The starting design is a 93-residue helical minibinder that sits against the endoribonuclease YoeB from Oribacterium sinus. Its second, third and fourth helices make most of the contact, largely with loops of the target. Nothing here was made or tested in a laboratory, so all structures and outcomes are predictions.

Target sequence: MYELKFTKQASKDYKKALQSNLKDIFEKILDELEQNPYQPPTEKLLGYPIPTFSKRVNIKHRIVYNVDNENNVVKILSMWSHYETI

Starting binder sequence: SDLEKLKKLKKEKEELGKKILAALKAKKDGKKFSAKKFERNLTRFSKVENLIVATIKKMIENGTEGAEEMKEEFNDYLESSWTEAADIELQLQ

This is the structural model for those sequences.
């Protein structure tokens, strides 16, 4: 089981998600990430120095995260419709 | 050039988004809907976005003038685009 950690941007996104009609979907995906961040479907993003992934919520929204297997941490980088780190 | 690649990818993303929106509207209206075609377009839509982000990251790493502004513009686009499609997608769940 992985511990979820949120960047400053991801924390702002999470507050927005909690105030939206997508709250339940976002929380379900976060639970899935805690259990297995590699569970399909997920897309590995190009050009990141640490293996970084995107899980789609809908056409517009996604959760972008990386995985630290040494410490069993999933670091959530963003949770809405943008990329914190380009 | 990376700039030409970025322009083509942004055009492709817009075209795919329109196809996805049209398919969602058709499904909402009880009209003909191909789940296979929809998933293919959505998969490519996500891949094109990944390629755009990777291209902008490459331009930033190379010190290309204006690359940081392109990053902000693309994030603004993502924040402001496809709201109707997302709303329909939620309605159809």
């Amino acid at each position: 089981m992985y511990e979820l950690k949120f960047t400053k941007q991801a924390s702002k996104d999470y507050k927005k998600a909690l105030q939206s009609n997508l709250k339940d979907i976002f929380e379900k995906i976060l639970d899935e990430l805690e259990q297995n961040p590699y569970q399909p479907p997920t897309e590995k993003l190009l050009g990141y120095p640490i293996p970084t992934f995107s899980k789609r919520v809908n056409i517009k929204h996604r959760i972008v995260y990386n995985v630290d297997n040494e410490n069993n941490v999933v670091k959530i980088l963003s949770m809405w419709s943008h990329y914190e780190t380009i | 050039s990376d700039l030409e690649k970025l322009k083509k990818l942004k055009k492709e993303k817009e075209e795919l988004g329109k196809k996805i929106l049209a398919a969602l509207k058709a499904k909402k209206d009880g009209k003909k809907f191909s789940a296979k075609k929809f998933e293919r377009n959505l998969t490519r839509f996500s891949k094109v976005e990944n390629l755009i982000v990777a291209t902008i990251k490459k331009m930033i790493e190379n010190g290309t003038e204006g690359a940081e502004e392109m990053k902000e513009e693309f994030n603004d686009y993502l924040e402001s685009s496809w709201t109707e499609a997302a709303d329909i997608e939620l309605q159809l769940q």

Substitutions are always in the binder. They are made on the working design, which begins as this sequence and is replaced only when a new design ranks better.

What happens with leucine in place of Ser80 and glutamine in place of Glu89? Ser80 only grazes target Lys60, while Glu89 forms a salt bridge with target Arg56, rests against Asn58 and hydrogen-bonds to the backbone of Ile59. Predicted affinity falls sharply, and no reliable pose emerges. Glutamine cannot keep the salt bridge, a plausible cause, though the leucine may also contribute.

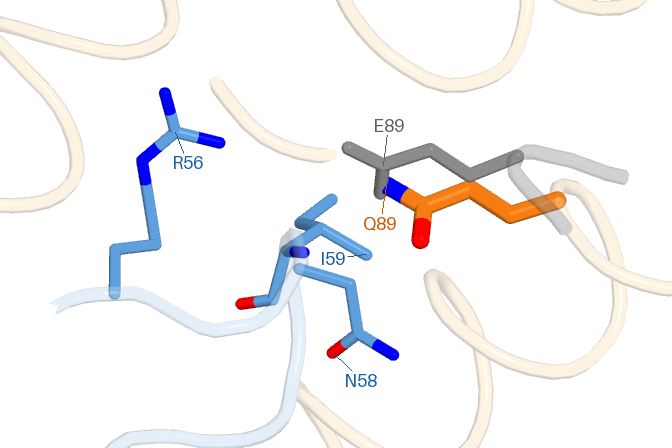
Glutamine (orange) in place of Glu89 (gray), overlaid on the earlier pose, with target Arg56, Asn58 and Ile59 in blue. Only one of the repeated predictions is pictured each time, with dashes for its possible hydrogen bonds; only those that persist from model to model count as bonds in the text.

How does the binder fare with valine in place of Ile60 and lysine in place of Glu79? Ile60 touches target Ile86. Glu79 pairs with target Lys16 and hydrogen-bonds to the target's Ser81, His82 and, through its own backbone, Lys60. This design ranks far worse and cannot be placed with confidence. Reversing a charge near target lysines probably turns attraction into repulsion.

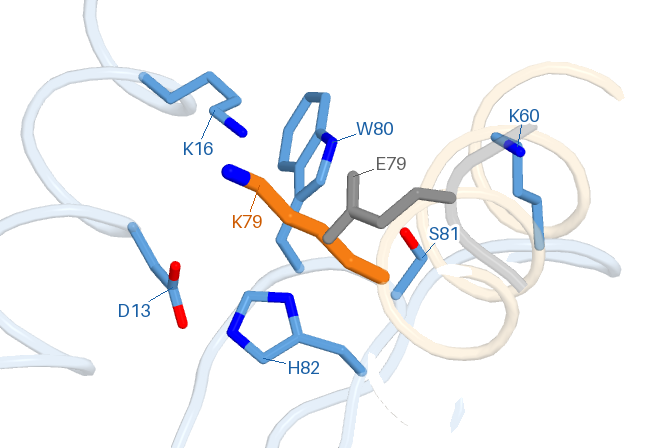
Lysine in place of Glu79, overlaid on the earlier pose near target Lys16, Lys60, Ser81 and His82.

What about valine in place of Phe45 and tyrosine in place of Glu49? Phe45 lies against target Ile59, and Glu49 forms a salt bridge with target Arg62 and a hydrogen bond with Tyr83. The calculation strongly disfavors the pair. In a shifted pose, Val45 only brushes target Tyr83, while Tyr49 leans on that ring and bonds to the backbone of target Glu84. These contacts apparently cannot replace the lost packing and charge pairing.

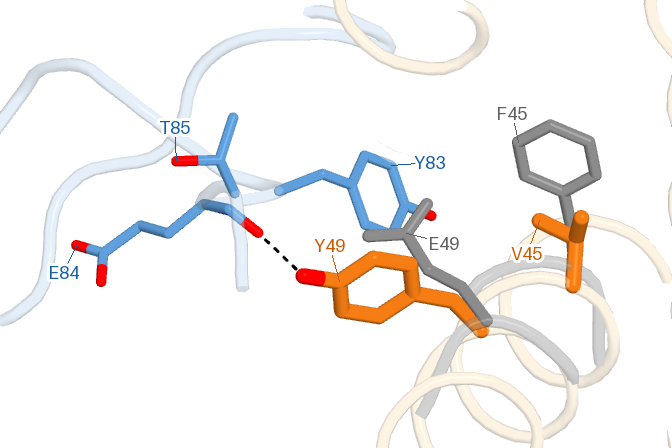
Tyrosine in place of Glu49 and valine in place of Phe45, with the old binder overlaid on the new pose, near target Tyr83, Glu84 and Thr85.

What follows from alanine in place of Phe45 and leucine in place of Ala85? Both original residues touch target Ile59. The result is expected to be a much weaker binder, with no dependable pose. Shrinking one side chain and enlarging the other probably spoils the fit around that isoleucine.

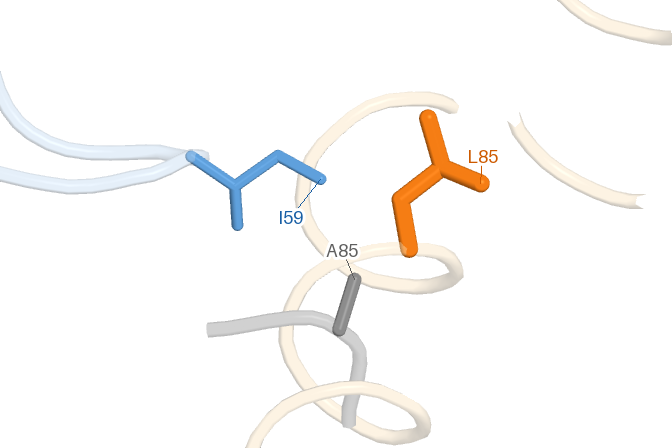
Leucine in place of Ala85, beside target Ile59.

What do arginine in place of Leu78 and lysine in place of Leu90 do? Leu78 lies against target Ser81 and Tyr83, its backbone bonding to Lys60, and Leu90 covers target Asn21 and Leu22. Predicted affinity falls steeply, leaving the pose uncertain. Charged groups are costly to remove from water, so they likely suit these packing sites poorly.

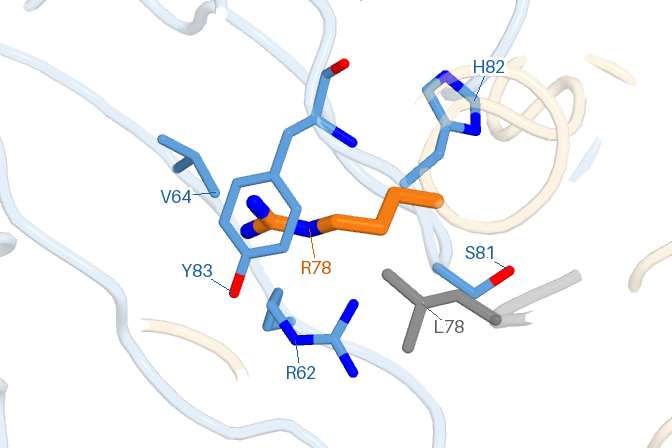
Arginine in place of Leu78, overlaid on the earlier pose near target Arg62, Ser81 and Tyr83.

How does a design rank with histidine in place of Lys57 and methionine in place of Glu89? Lys57 touches target Gly47 and Ile86, and Glu89 pairs with target Arg56. It ranks worse. His57 meets target Tyr48, and Met89 rests on target Asn58 and Ile59 without the salt bridge or hydrogen bond. Binder Glu79 also loses its bridge to target Lys16, so lost polar contacts may explain the decline.

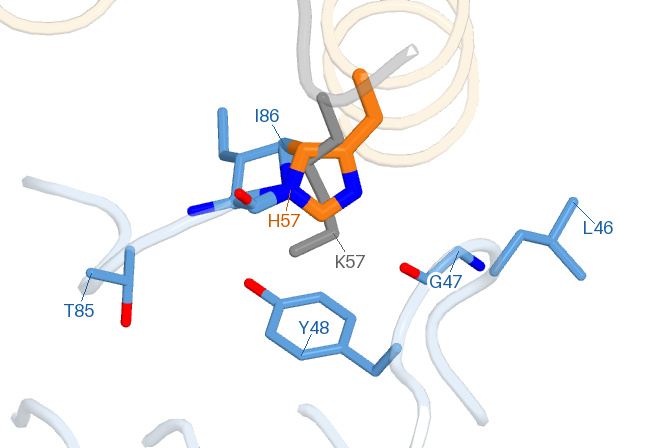
Histidine in place of Lys57, near target Gly47, Tyr48 and Ile86.

What happens with aspartate in place of both Ser46 and Thr83? Ser46 hardly reaches target Glu43 and Arg56, and Thr83 skims target Lys60. Predicted affinity rises, and this becomes the working design. Asp46 forms salt bridges with target Arg56 and Arg62, as Asp83 does with target Lys60. Matching this basic patch seems to outweigh placing Asp46 near the acidic target Glu43, though neither aspartate can be credited alone.

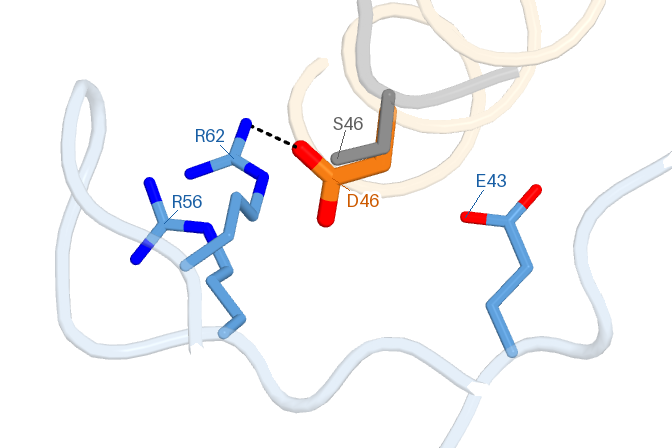
Aspartate in place of Ser46, among target Glu43, Arg56 and Arg62.

What comes of isoleucine in place of Asn50 and phenylalanine in place of Trp82? Asn50 packs and hydrogen-bonds along the target loop from Glu43 to Leu46, while Trp82 touches target Ile59. The ranking is about the same, so neither is kept. Ile50 rests on target Glu43 and Leu45, and Phe82 makes little contact. Nonpolar packing may roughly offset the lost hydrogen bonds.

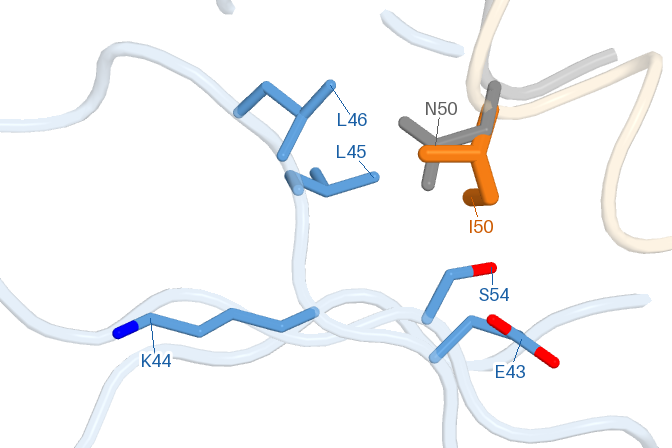
Isoleucine in place of Asn50, beside target Glu43, Lys44, Leu45 and Leu46.

What about asparagine in place of Phe45 and tyrosine in place of Asp83? Phe45 covers target Ile59, and Asp83 pairs with target Lys60. The design is heavily disfavored by the calculation, which finds no trustworthy pose. It probably gives up a hydrophobic contact and a salt bridge together.

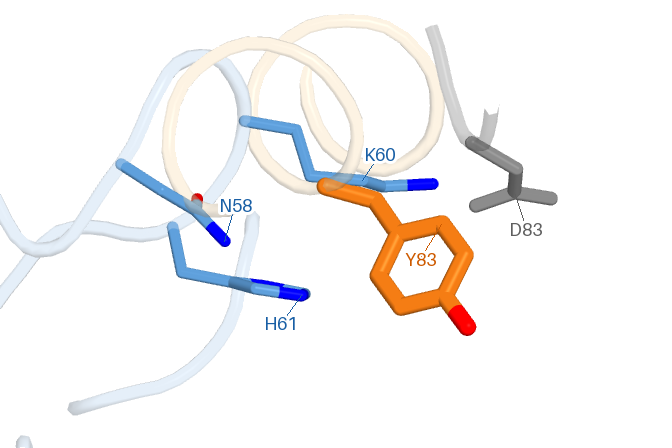
Tyrosine in place of Asp83, overlaid on the earlier pose near target Asn58, Lys60 and His61.

How does the binder respond to methionine in place of Asn50 and tryptophan in place of Ala85? Asn50 lines the target's Glu43 loop, and Ala85 sits against target Ile59. It ranks far worse, and its placement is unresolved. Crowding at position 85 is a reasonable guess, consistent with the earlier leucine design.

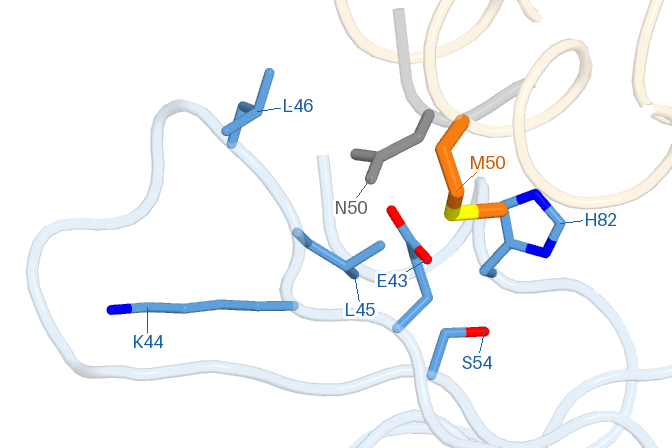
Methionine in place of Asn50, near target Glu43, Leu45 and Leu46.

What if isoleucine in place of Asn50 is paired with histidine in place of Lys57? Asn50 bonds to the target's Glu43 loop, and Lys57 now touches target Gly47 and Tyr48. This is expected to be a stronger binder, and both substitutions join the working design. Ile50 lies against target Glu43, Leu45 and Leu46. His57 hydrogen-bonds to the backbone of target Gly47 and also touches Tyr48 and Thr85, while binder Asp46 is no longer close to target Glu43. The pair seems to fit this loop better, suggesting that the earlier histidine design suffered from losing Glu89.

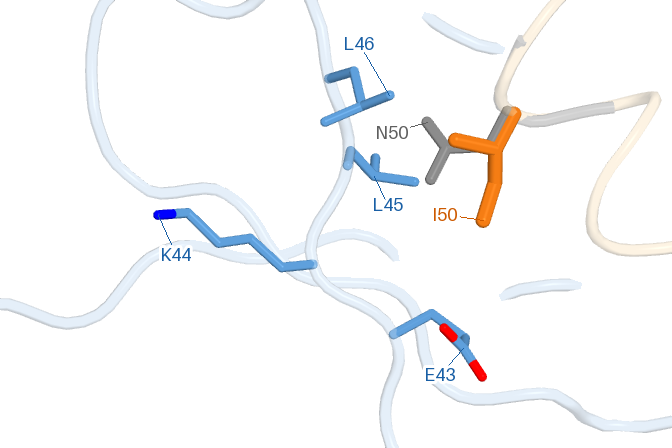
Isoleucine in place of Asn50, alongside target Glu43, Lys44, Leu45 and Leu46.

What results from leucine in place of Glu49 and glutamate in place of Ser80? Glu49 engages target Arg62 and Tyr83, whereas Ser80 just brushes target Lys60. Predicted affinity falls a long way. Leu49 scarcely reaches target Arg62, and Glu80 gains no firm contact. An extra acid elsewhere apparently cannot stand in for a well-placed one.

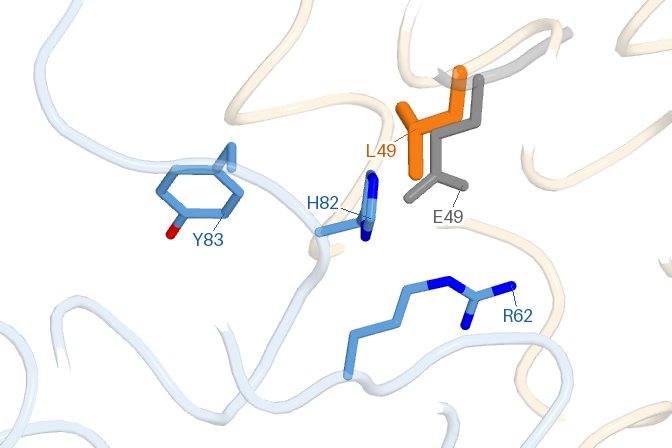
Leucine in place of Glu49, near target Arg62, His82 and Tyr83.

What does arginine in place of both Asp46 and Glu89 do? Both acids pair with target Arg56, and Asp46 also with target Arg62. The design ranks far worse, without a convincing pose. Repulsion between binder and target arginines is the likely reason.

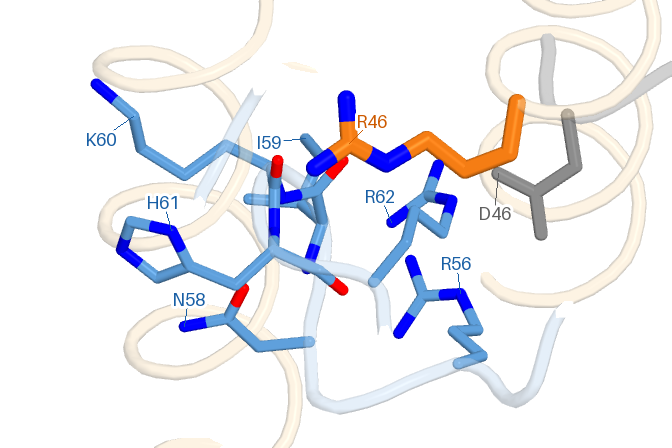
Arginine in place of Asp46, overlaid on the earlier pose near target Arg56, Lys60 and Arg62.

How about lysine in place of Leu42 and arginine in place of Glu79? Leu42 leans on target Arg56, while Glu79 pairs with target Lys16 and also contacts Lys60 and Trp80. The calculation strongly disfavors this design. The pose moves, Lys42 has no lasting contact, and Arg79 only grazes target Lys60. Added positive charge again seems ill suited to this basic surface.

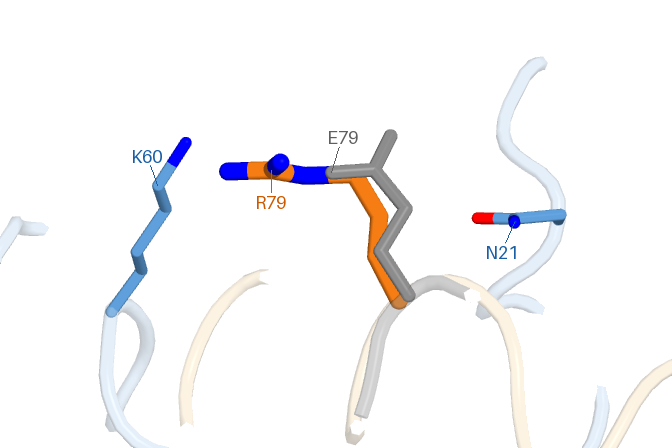
Arginine in place of Glu79, with the old binder overlaid on the new pose, near target Asn21 and Lys60.

What happens with glutamine in place of Ser81 and threonine in place of Glu89? The backbone of binder Ser81 bonds to target Lys60, and Glu89 engages target Arg56, Asn58 and Ile59. A much weaker binder is expected. Gln81 merely skims target Lys60, as Thr89 does target Asn58. Threonine is short and uncharged, so it probably cannot do glutamate's job, and the lost backbone bond may add to the cost.

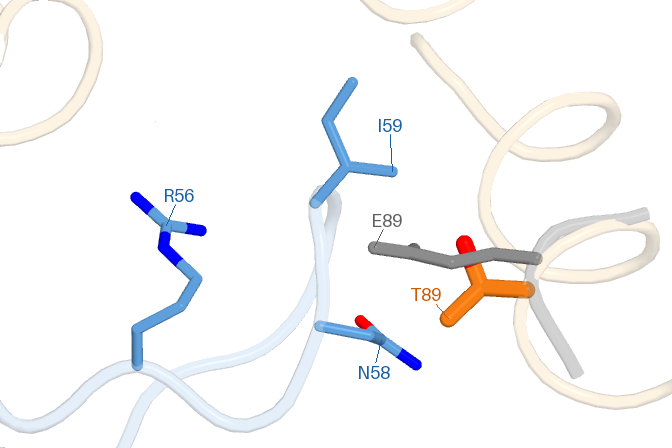
Threonine in place of Glu89, near target Arg56, Asn58 and Ile59.

What follows from alanine in place of Glu15 and phenylalanine in place of Trp82? Glu15 has no persistent target contact, and Trp82 now only brushes target Ile59 and Lys60. The pair is favored by the calculation and enters the working design. Neither new residue makes firmer contact, though binder Leu42 regains target Ile59 and binder Ala86 leaves target Lys60. The contacts do not clearly explain the gain.

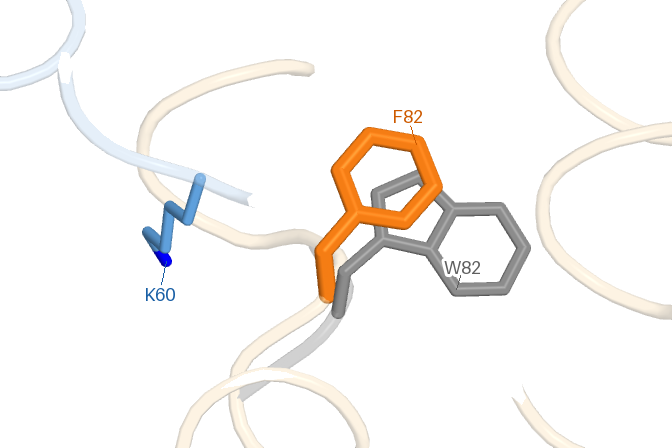
Phenylalanine in place of Trp82, near target Lys60.

What do isoleucine in place of Ala54 and proline in place of Asp83 bring? Ala54 touches target Leu46, and Asp83 forms a salt bridge with target Lys60. Predicted affinity falls sharply. Ile54 reaches target Leu45 as well as Leu46, but Pro83 loses the bridge and some packing elsewhere disappears. The missing charge, or proline's constraint on the backbone, may be responsible.

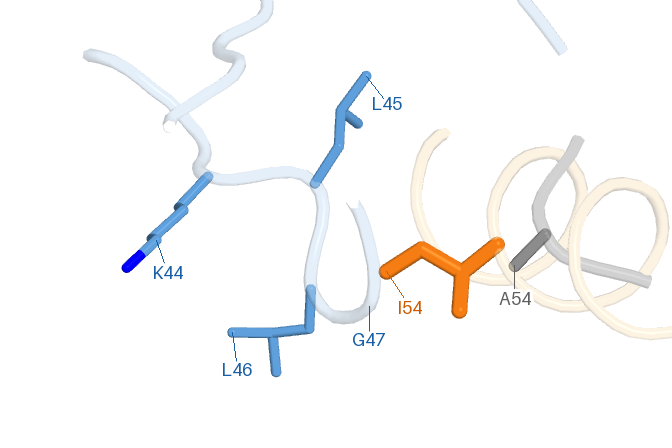
Isoleucine in place of Ala54, beside target Leu45 and Leu46.

How does a design fare with glutamine in place of Glu49 and serine in place of Asp83? These acids pair with target Arg62 and Lys60, respectively. It ranks far worse. The pose shifts, with Gln49 hydrogen-bonding to target Tyr83 and Ser83 to target Lys60. Polar contact survives but the salt bridges do not, suggesting that charge itself matters at one or both positions.

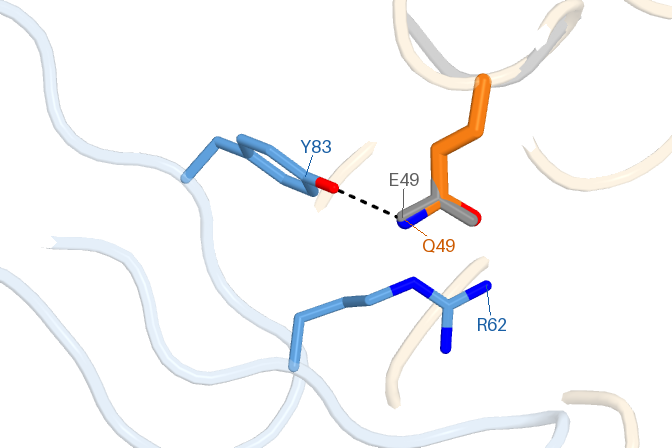
Glutamine in place of Glu49, near target Arg62 and Tyr83.

What about arginine in place of Lys36 and asparagine in place of Ile50? Lys36 makes no stable target contact, and Ile50 rests on target Glu43, Leu45 and Leu46. Predicted affinity is essentially unchanged, and the working design stays. Arg36 finds no partner, while Asn50 restores its hydrogen bonds to the loop and binder Asp46 again lies near target Glu43. Position 50 appears to accept either residue, hinting that His57 mattered more in the earlier gain.

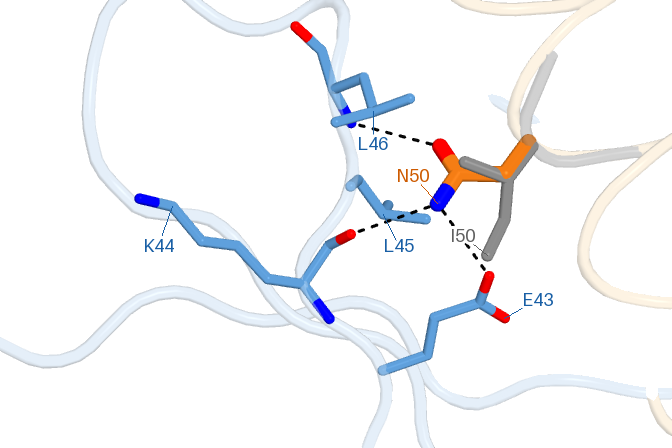
Asparagine in place of Ile50, beside target Glu43, Lys44, Leu45 and Leu46.

The best design overall carries alanine in place of Glu15, aspartate in place of Ser46 and Thr83, isoleucine in place of Asn50, histidine in place of Lys57 and phenylalanine in place of Trp82. It ranks far better than the start, and its interface is predicted with confidence.

Final binder sequence: SDLEKLKKLKKEKEALGKKILAALKAKKDGKKFSAKKFERNLTRFDKVEILIVATIHKMIENGTEGAEEMKEEFNDYLESSFDEAADIELQLQ

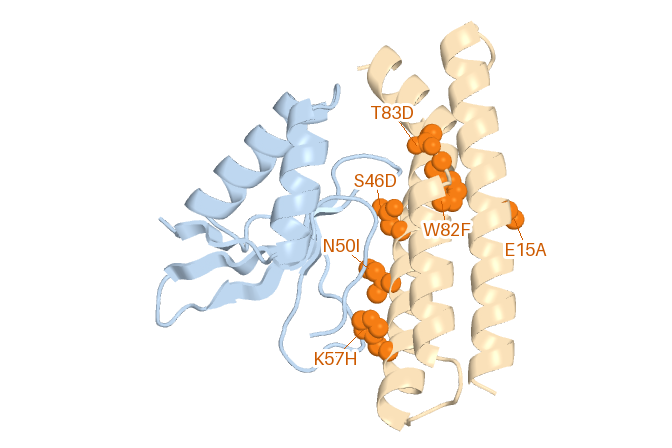
The final complex, with the target pale blue, the binder pale orange and side chains that differ from the start as orange spheres.

Because substitutions came in pairs, preferences at single positions remain inferences. Above all, the predictions favor acids facing the target's basic residues: binder Asp46, Glu49 and Glu89 toward target Arg56 and Arg62, binder Asp83 toward target Lys60, and binder Glu79 near target Lys60 and His82.

They also favor a close nonpolar fit around target Ile59, with a large Phe45, a small Ala85 and Leu42 on the binder, and keeping binder Leu78 against target Tyr83 and binder Leu90 against target Leu22. Along the target loop from Glu43 to Tyr48, they favor histidine at binder position 57 and accept isoleucine or asparagine at 50. The changes they disfavor are neutralizing or reversing the interface acids, putting positive charge where the leucines pack, shrinking Phe45 and adding bulk at Ala85.